# Designing an antibody Fv against a YgiT-type zinc finger protein

The target is a YgiT-type zinc finger domain-containing protein from Eubacteriales, possibly a single domain of it.

Target sequence: MKIIKCLFCSKPTTLHNINVQKKIKGKVITLTGAPVYYCQPCNETFQAKETQEVFRYISDRGLDEKLILFNYDDMSKKLY

Starting Fv, with heavy (H:) and light (L:) chains each numbered sequentially and target residues left unprefixed: VH: EVQLVESGGGLVQPGGSLRLSCAASGFTISSYVMSWVRQAPGKGLEWVSLILASTGRTYYADSVKGRFTISRDNSKNTLYLQMNSLRAEDTAVYYCARLDKEGVTIFLDVWGQGTLVTVSS VL: DIQMTQSPSSLSASVGDRVTITCQASQDISKHLNWYQQKPGKAPKLLIYDATTLETGVPSRFSGSGSGTDFTFTISSLQPEDIATYYCQQLRNGRLTFGQGTKVEIK

The predicted pose of the binder on its target:
Amino acid sequence: MKIIKCLFCSKPTTLHNINVQKKIKGKVITLTGAPVYYCQPCNETFQAKETQEVFRYISDRGLDEKLILFNYDDMSKKLY
Amino acid sequence: EVQLVESGGGLVQPGGSLRLSCAASGFTISSYVMSWVRQAPGKGLEWVSLILASTGRTYYADSVKGRFTISRDNSKNTLYLQMNSLRAEDTAVYYCARLDKEGVTIFLDVWGQGTLVTVSS
Amino acid sequence: DIQMTQSPSSLSASVGDRVTITCQASQDISKHLNWYQQKPGKAPKLLIYDATTLETGVPSRFSGSGSGTDFTFTISSLQPEDIATYYCQQLRNGRLTFGQGTKVEIK
């Protein structure tokens, strides 16, 4: 298993599935249950690569033009 | 619309002190990791300090640790750099910058125009 | 600290030339590398983050590649407005490190 370390303190992070927001074309898009890495000592979160790929998919396919709320598991299934 | 404006630079003698200010507009300073970066005349970029958004934990370059203090006043949406025991090698343009995160990469996405600090007799 | 070694220190090229700048990290930094442009008398500006991703509004003639320790920045067709010094940058353990810079000039 690859351990993702915090870029500020180098301590191990933990994986969480949380709601993540990103502004796309002036609108706030919410992705529910998205994987992020959390650093408890710094109280900082870092999006997983998979979360970024889902946001890119939403933007590239223009899905953000119709909806502002998406579920990570639903979107990730379409990528694979 | 997002802007950083530094102020407080000037001429100061070795051993002196100076406080730099960085006024932020278009975003809330306490929501971002903030940093100071300096550039001596004709030289490259040198990182000075940063302050974490949530915890307020601070980090310093070895060259300034113990002499410089980064802080912020959230009510004024302003970042500060208190510089004590100044030396000639501290002469530089000082930039404040906002750090943003995209995935697991951290980058400086907004920079001010800089303020010049000259340490000379 | 992680050292960032940038090559070349300077270069001169003609308008339309392909320009390549390299950056080597002293340790594996995955893709956590950024590229900045600084025009004379101006503050630095982010061009590329996460080794390959262009910041919004950056012309497509700029690109980045690499992972691990070896990274490359390319201008596919040099323009007069690209006269600048370019820096790579990483952050680890709360500490940022810049490369020493590459000055790009027009012949």

Every complex here is a computed model, and every binding outcome is a prediction rather than a measurement.

## Trial 1

H:Val104 in CDR-H3 grazes Leu7, Phe46, Gln47 and Gln52, while L:Ser30 in CDR-L1 and L:Thr53 in CDR-L2 make no lasting contact. What do H:V104T, L:S30D and L:T53Y do to the interaction?

Prediction: They tighten it, and this design becomes the current lead.

L:Tyr53 lies against Arg56 and hydrogen-bonds to it, while the other two positions behave as before. The tyrosine's longer reach is a plausible cause, though it is not tested alone.

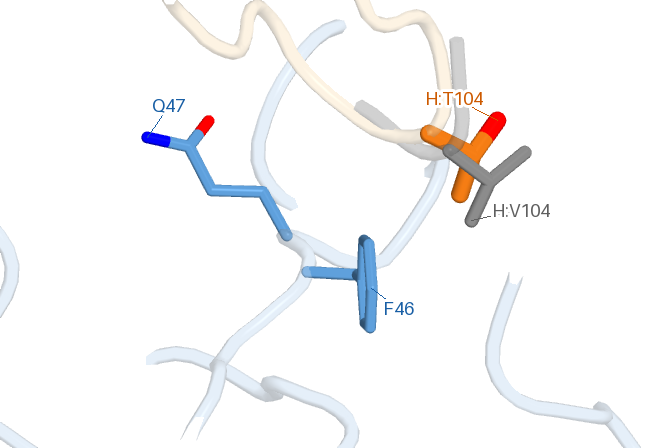
H:V104T near Phe46 and Gln47, with the old side chain gray, the new one orange and target residues blue. The close-ups each come from a single predicted structure, whose polar contacts are dashed; a bond that most other predictions lack is treated as absent in the text.

## Trial 2

H:Leu52 in CDR-H2 rests against Phe8 and Cys42, and H:Thr104 skims Leu7, Phe46, Gln47 and Gln52. How does a design with H:L52F and H:T104I compare with the current lead?

Prediction: It probably underperforms by a wide margin.

The model cannot place this binder reliably, so there are no contacts to interpret. Either larger side chain could be responsible.

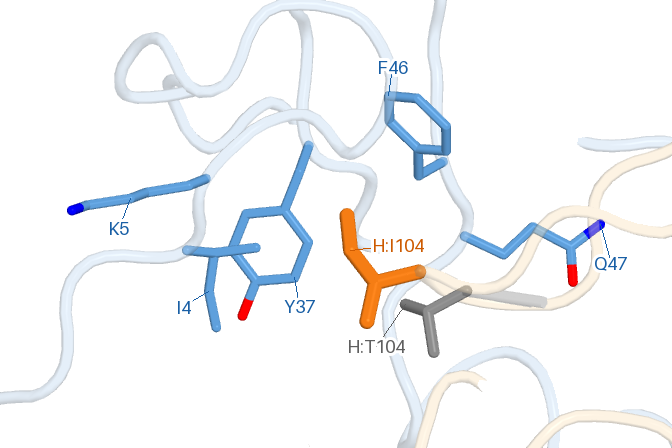
H:T104I with Ile4, Lys5, Tyr37, Phe46 and Gln47.

## Trial 3

H:Ile106 in CDR-H3 nestles against Leu7, Phe8 and Phe46, while L:Lys31 in CDR-L1 has no stable partner. How do H:I106V and L:K31T change binding?

Prediction: They boost it, and both are carried forward.

H:Val106 keeps only Leu7, but L:Thr31 hydrogen-bonds to Lys49. Removing a positive charge near that lysine may outweigh the lost packing.

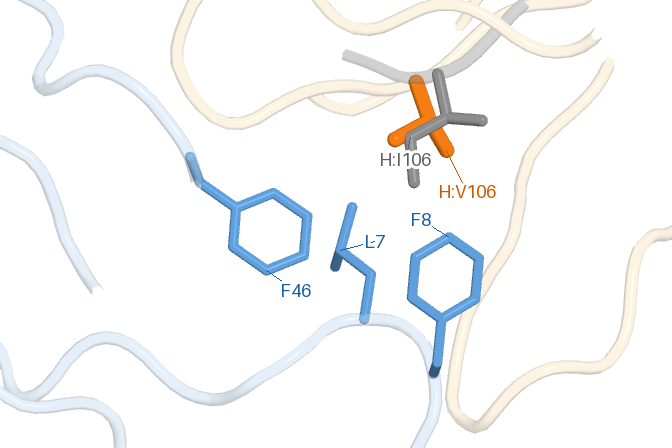
H:I106V with Leu7, Phe8 and Phe46.

## Trial 4

H:Ala53 in CDR-H2 brushes Glu44, H:Val106 sits against Leu7, and L:Arg92 in CDR-L3 grazes Leu7. Are H:A53G, H:V106D and L:R92Y a gain, a loss or a wash?

Prediction: A wash, so the current lead stays.

The H:Gly53 backbone hydrogen-bonds to Glu44, H:Asp106 still meets Leu7, and L:Tyr92 remains peripheral. H:Thr105 gains Phe46 and L:Tyr53 bonds to Glu53, but H:Lys101 loses its hold on Glu44, Thr45 and Phe46. These shifts may cancel.

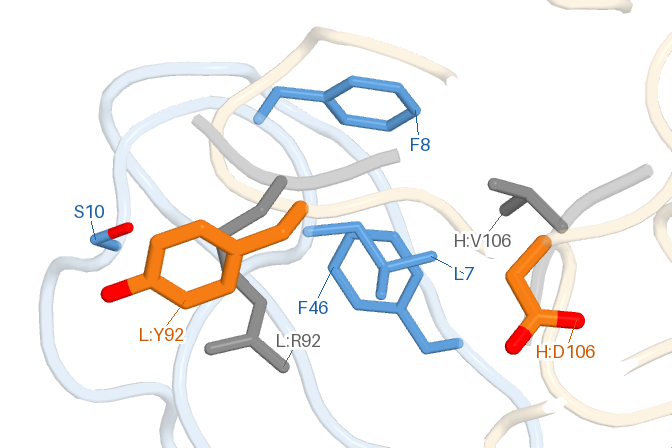
H:V106D and L:R92Y with Leu7, Phe8, Ser10 and Phe46.

## Trial 5

In CDR-H2, H:Ser54 touches and hydrogen-bonds to Asn43, and H:Thr55 leans on Cys42. Do H:S54G and H:T55V weaken binding?

Prediction: Yes, they do, and neither is kept.

H:Val55 still meets Cys42, but H:Gly54 lets go of Asn43. The missing serine hydroxyl, a natural partner for an amide, is the likelier cost.

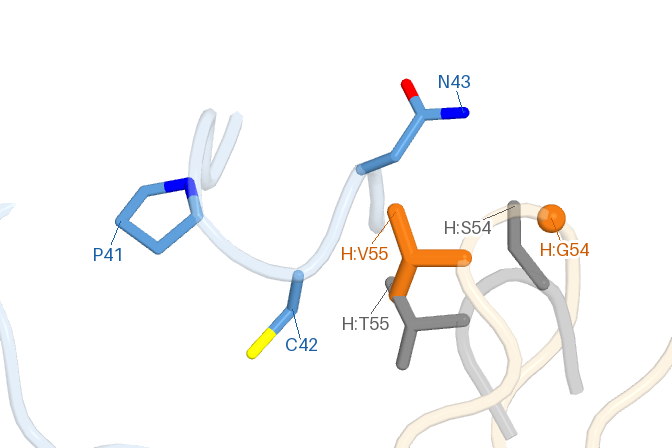
H:T55V and H:S54G with Pro41, Cys42 and Asn43.

## Trial 6

H:Gly103 in CDR-H3 shares a backbone hydrogen bond with Gln47, and L:His32 in CDR-L1 lightly touches Leu7. If we introduce H:G103Y and L:H32F, what happens to binding?

Prediction: Binding decreases, and the current lead stands.

H:Tyr103 meets Gln52 and L:Phe32 presses on Leu7, but the Gln47 bond disappears, as does the bond from L:Tyr53 to Arg56. The new rings may shift the loops at the expense of polar contacts.

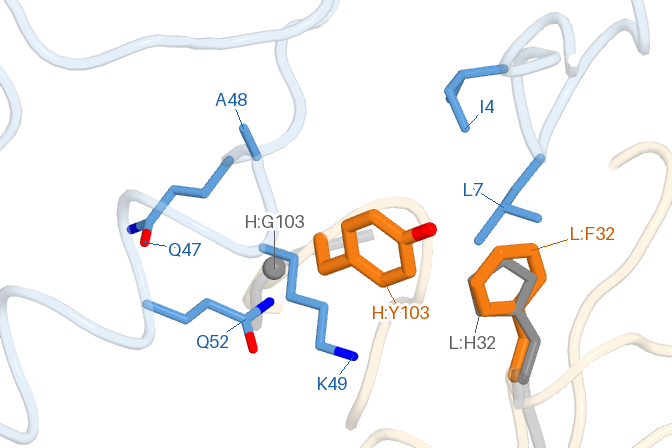
H:G103Y and L:H32F with Ile4, Leu7, Gln47, Ala48, Lys49 and Gln52.

## Trial 7

Neither H:Phe107 in CDR-H3 nor L:Glu55 in CDR-L2 touches the target consistently. What do H:F107L and L:E55H do to the interaction?

Prediction: They tighten it, and both join the current lead.

The new residues also stay off the target. Elsewhere, H:Val106 gains packing with Phe8, H:Thr104 with Lys49 and H:Lys101 with Thr45. H:Tyr59 loses packing with Phe8, H:Glu102 leaves Gln52, and H:Lys101 drops its hydrogen bond to Thr45. The benefit seems indirect, perhaps a resettling of CDR-H3.

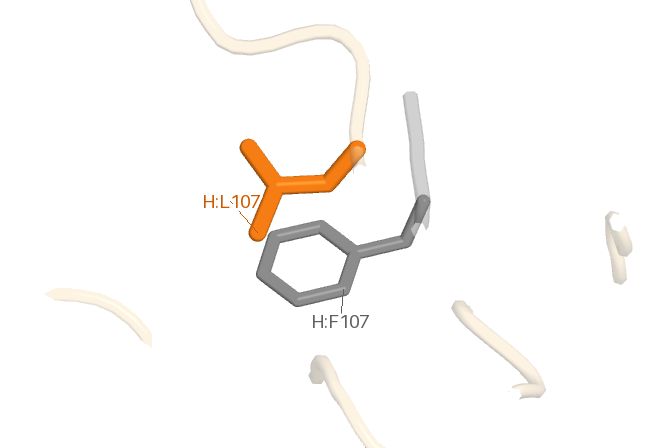
H:F107L, with no target residue close enough to draw.

## Trial 8

H:Leu52 contacts Phe8 and Cys42, framework residue L:Tyr49 hydrogen-bonds to Lys22, and L:Arg92 brushes Leu7. How does a design with H:L52F, L:Y49F and L:R92P compare with the current lead?

Prediction: It probably falls far short.

H:Phe52 keeps both partners and adds Glu44, L:Phe49 has no hydroxyl for Lys22, and L:Pro92 still only brushes Leu7. H:Thr55 leaves Cys42, and hydrogen bonds break between H:Tyr59 and the Phe8 backbone and between L:Asp50 and Gln52. Both designs with H:Phe52 fare badly, suggesting crowding, though neither isolates it.

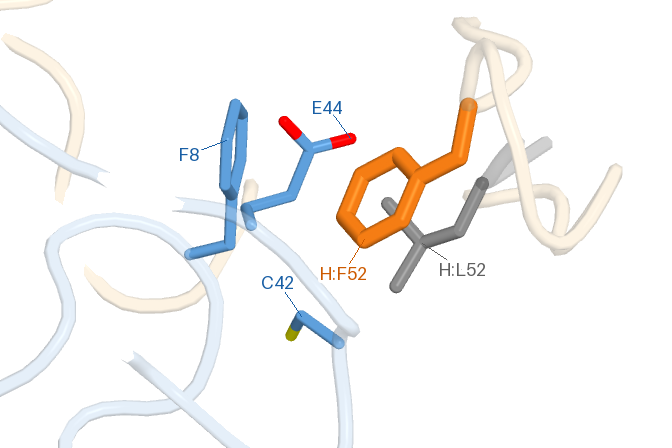
H:L52F with Phe8, Cys42 and Glu44.

## Trial 9

In CDR-L2, L:Thr52 grazes Arg56, and L:Tyr53 lies against Gln52 and Arg56. How do L:T52E and L:Y53E change binding?

Prediction: They leave it about as is, and are not adopted.

Both glutamates form salt bridges with Arg56, while the tyrosine's packing and the H:Gly103 bond to Gln47 are lost. Charge pairing appears to substitute for the ring without surpassing it.

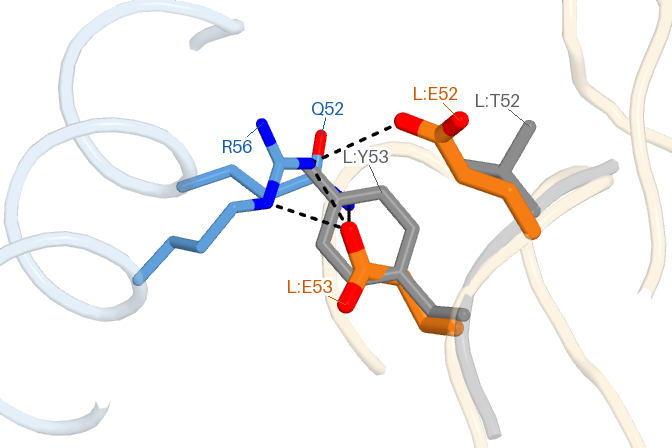
L:Y53E and L:T52E with Gln52 and Arg56.

## Trial 10

L:Tyr49 hydrogen-bonds to Lys22, and L:Gly94 in CDR-L3 makes backbone hydrogen bonds with Leu7 and Phe8. Are L:Y49Q and L:G94W a gain, a loss or a wash?

Prediction: A large loss, so both are dropped.

L:Gln49 misses Lys22. L:Trp94 contacts Phe8 and Cys9 but gives up the Leu7 bond. Although new hydrogen bonds appear elsewhere, those from H:Tyr59, H:Gly103 and L:Asp50 vanish. Such close backbone pairing may leave little room for tryptophan, and losing Lys22 could also matter.

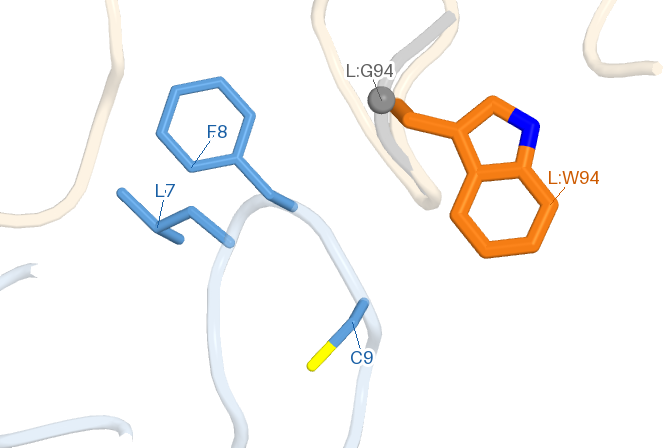
L:G94W with Leu7, Phe8 and Cys9.

## Trial 11

H:Lys101 in CDR-H3 forms a salt bridge with Glu44 and runs along Thr45 and Phe46, while L:Tyr53 covers Gln52 and Arg56. Do H:K101D and L:Y53L weaken binding?

Prediction: Yes, severely, and the current lead remains.

H:Asp101 only skims Thr45 and Gln47, and L:Leu53 loosens on both partners. Trial 4 loses the same salt bridge without net cost, so repulsion from Glu44 or the missing tyrosine probably adds to the damage.

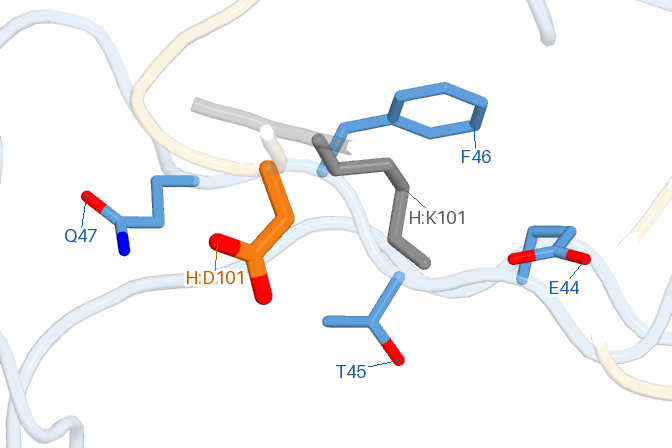
H:K101D with Glu44, Thr45, Phe46 and Gln47.

## Trial 12

H:Thr104 contacts Lys49, H:Val106 meets Leu7, Phe8 and Phe46, and L:Tyr53 meets Gln52 and Arg56. If we introduce H:T104I, H:V106A and L:Y53T, what happens to binding?

Prediction: Binding decreases, and none is kept.

H:Ile104 moves to Ile4 and Phe46, while H:Ala106 merely grazes Leu7 and L:Thr53 grazes Arg56. H:Leu99 leaves Phe8, L:His32 leaves Leu7, and L:Asp50 replaces L:Asp30 in the salt bridge with Lys49. Thinner packing around Leu7, Phe8 and Arg56 is a likely cause.

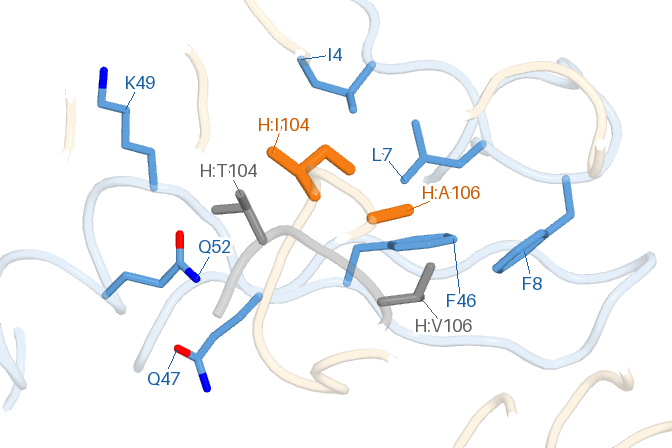
H:T104I and H:V106A with Ile4, Leu7, Phe8, Phe46, Gln47, Lys49 and Gln52.

## Trial 13

H:Leu52 rests against Phe8 and Cys42, and H:Ala53 brushes Glu44. What do H:L52S and H:A53L do to the interaction?

Prediction: They loosen it greatly, and both are discarded.

H:Ser52 abandons Phe8 and Cys42, H:Leu53 presses on Glu44, and the H:Tyr59 and L:Asp50 hydrogen bonds go. Together with the phenylalanine variants, this suggests that H:52 needs a medium-sized hydrophobic side chain.

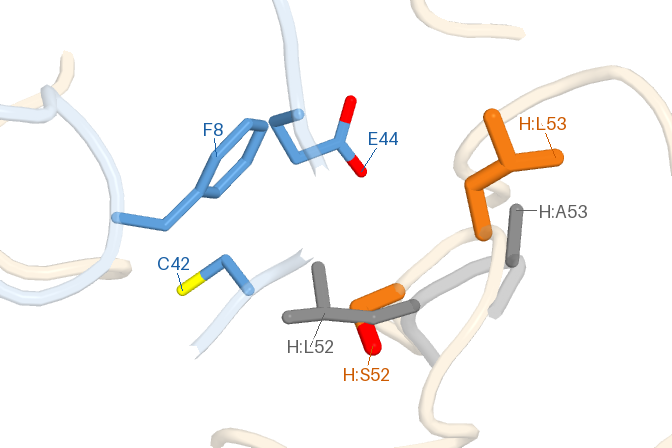
H:L52S and H:A53L with Phe8, Cys42 and Glu44.

## Trial 14

H:Ser54 hydrogen-bonds to Asn43, and L:Tyr53 lies against Gln52 and Arg56. How does a design with H:S54A and L:Y53S compare with the current lead?

Prediction: It probably underperforms and is set aside.

H:Ala54 touches Asn43 but lacks a hydroxyl to bond with it, and L:Ser53 bonds to Gln52 but leaves Arg56. Either loss could matter, and both echo earlier trials.

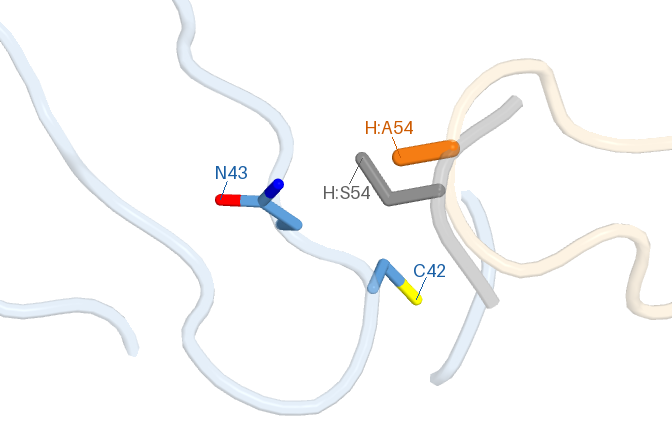
H:S54A with Cys42 and Asn43.

## Trial 15

L:Asp30 forms a salt bridge with Lys49. In CDR-L3, L:Leu91 sits against Leu7 and Phe8, and L:Asn93 hydrogen-bonds to Ser10 and, backbone to backbone, to Leu7. How do L:D30E, L:L91E and L:N93T change binding?

Prediction: They erode it sharply, leaving the current lead in place.

L:Glu30 loses Lys49, L:Glu91 and L:Thr93 only graze Leu7, and H:Tyr59 loses its bond to Phe8. A carboxylate probably suits this hydrophobic spot poorly, though any of the changes may contribute.

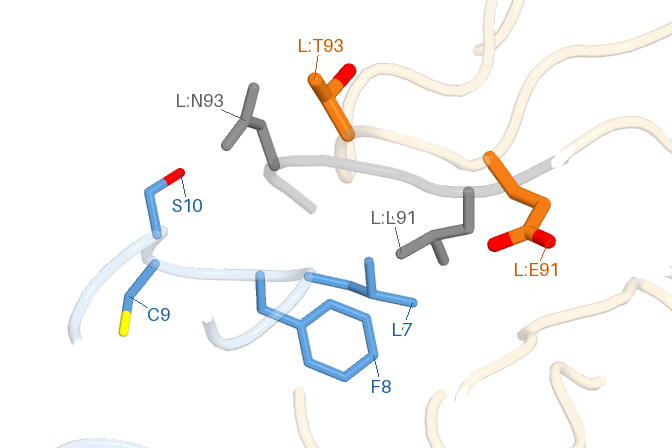
L:N93T and L:L91E with Leu7, Phe8, Cys9 and Ser10.

## What the target asks of a binder

The best design comes from trial 7 and carries H:V104T, H:I106V, H:F107L, L:S30D, L:K31T, L:T53Y and L:E55H. It is predicted to bind far better than the start, with moderate confidence in the modeled interface.

Final sequence: VH: EVQLVESGGGLVQPGGSLRLSCAASGFTISSYVMSWVRQAPGKGLEWVSLILASTGRTYYADSVKGRFTISRDNSKNTLYLQMNSLRAEDTAVYYCARLDKEGTTVLLDVWGQGTLVTVSS VL: DIQMTQSPSSLSASVGDRVTITCQASQDIDTHLNWYQQKPGKAPKLLIYDATYLHTGVPSRFSGSGSGTDFTFTISSLQPEDIATYYCQQLRNGRLTFGQGTKVEIK

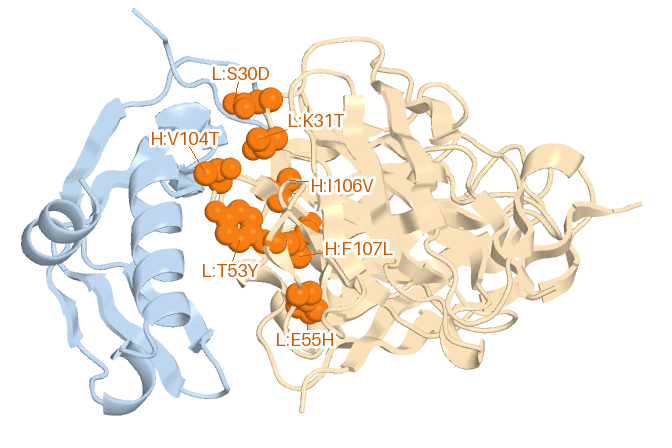
The whole final complex, with the target pale blue, the binder pale orange and the changed side chains as orange spheres.

The predictions favor enclosing the loop residues Leu7 and Phe8 with modest hydrophobic side chains: H:Val33, H:Leu52, H:Leu99, H:Val106 and L:Leu91. That loop's backbone takes hydrogen bonds from H:Tyr59, L:Asn93 and L:Gly94.

Around this core, they favor matched polar partners: H:Ser54 for Asn43, H:Lys101 for Glu44, L:Tyr49 for Lys22, L:Asp50 for Gln52 and L:Asp30 for Lys49. Arg56 suits a tyrosine at L:53, or about equally glutamates at L:52 and L:53.

Since the changes come in groups, the cautions are inferences. The predictions argue against bulky rings at H:52, H:103 and L:94, acids at H:101 and L:91, serine at H:52, losing the hydroxyl at H:54 or L:49, and leucine, threonine or serine at L:53.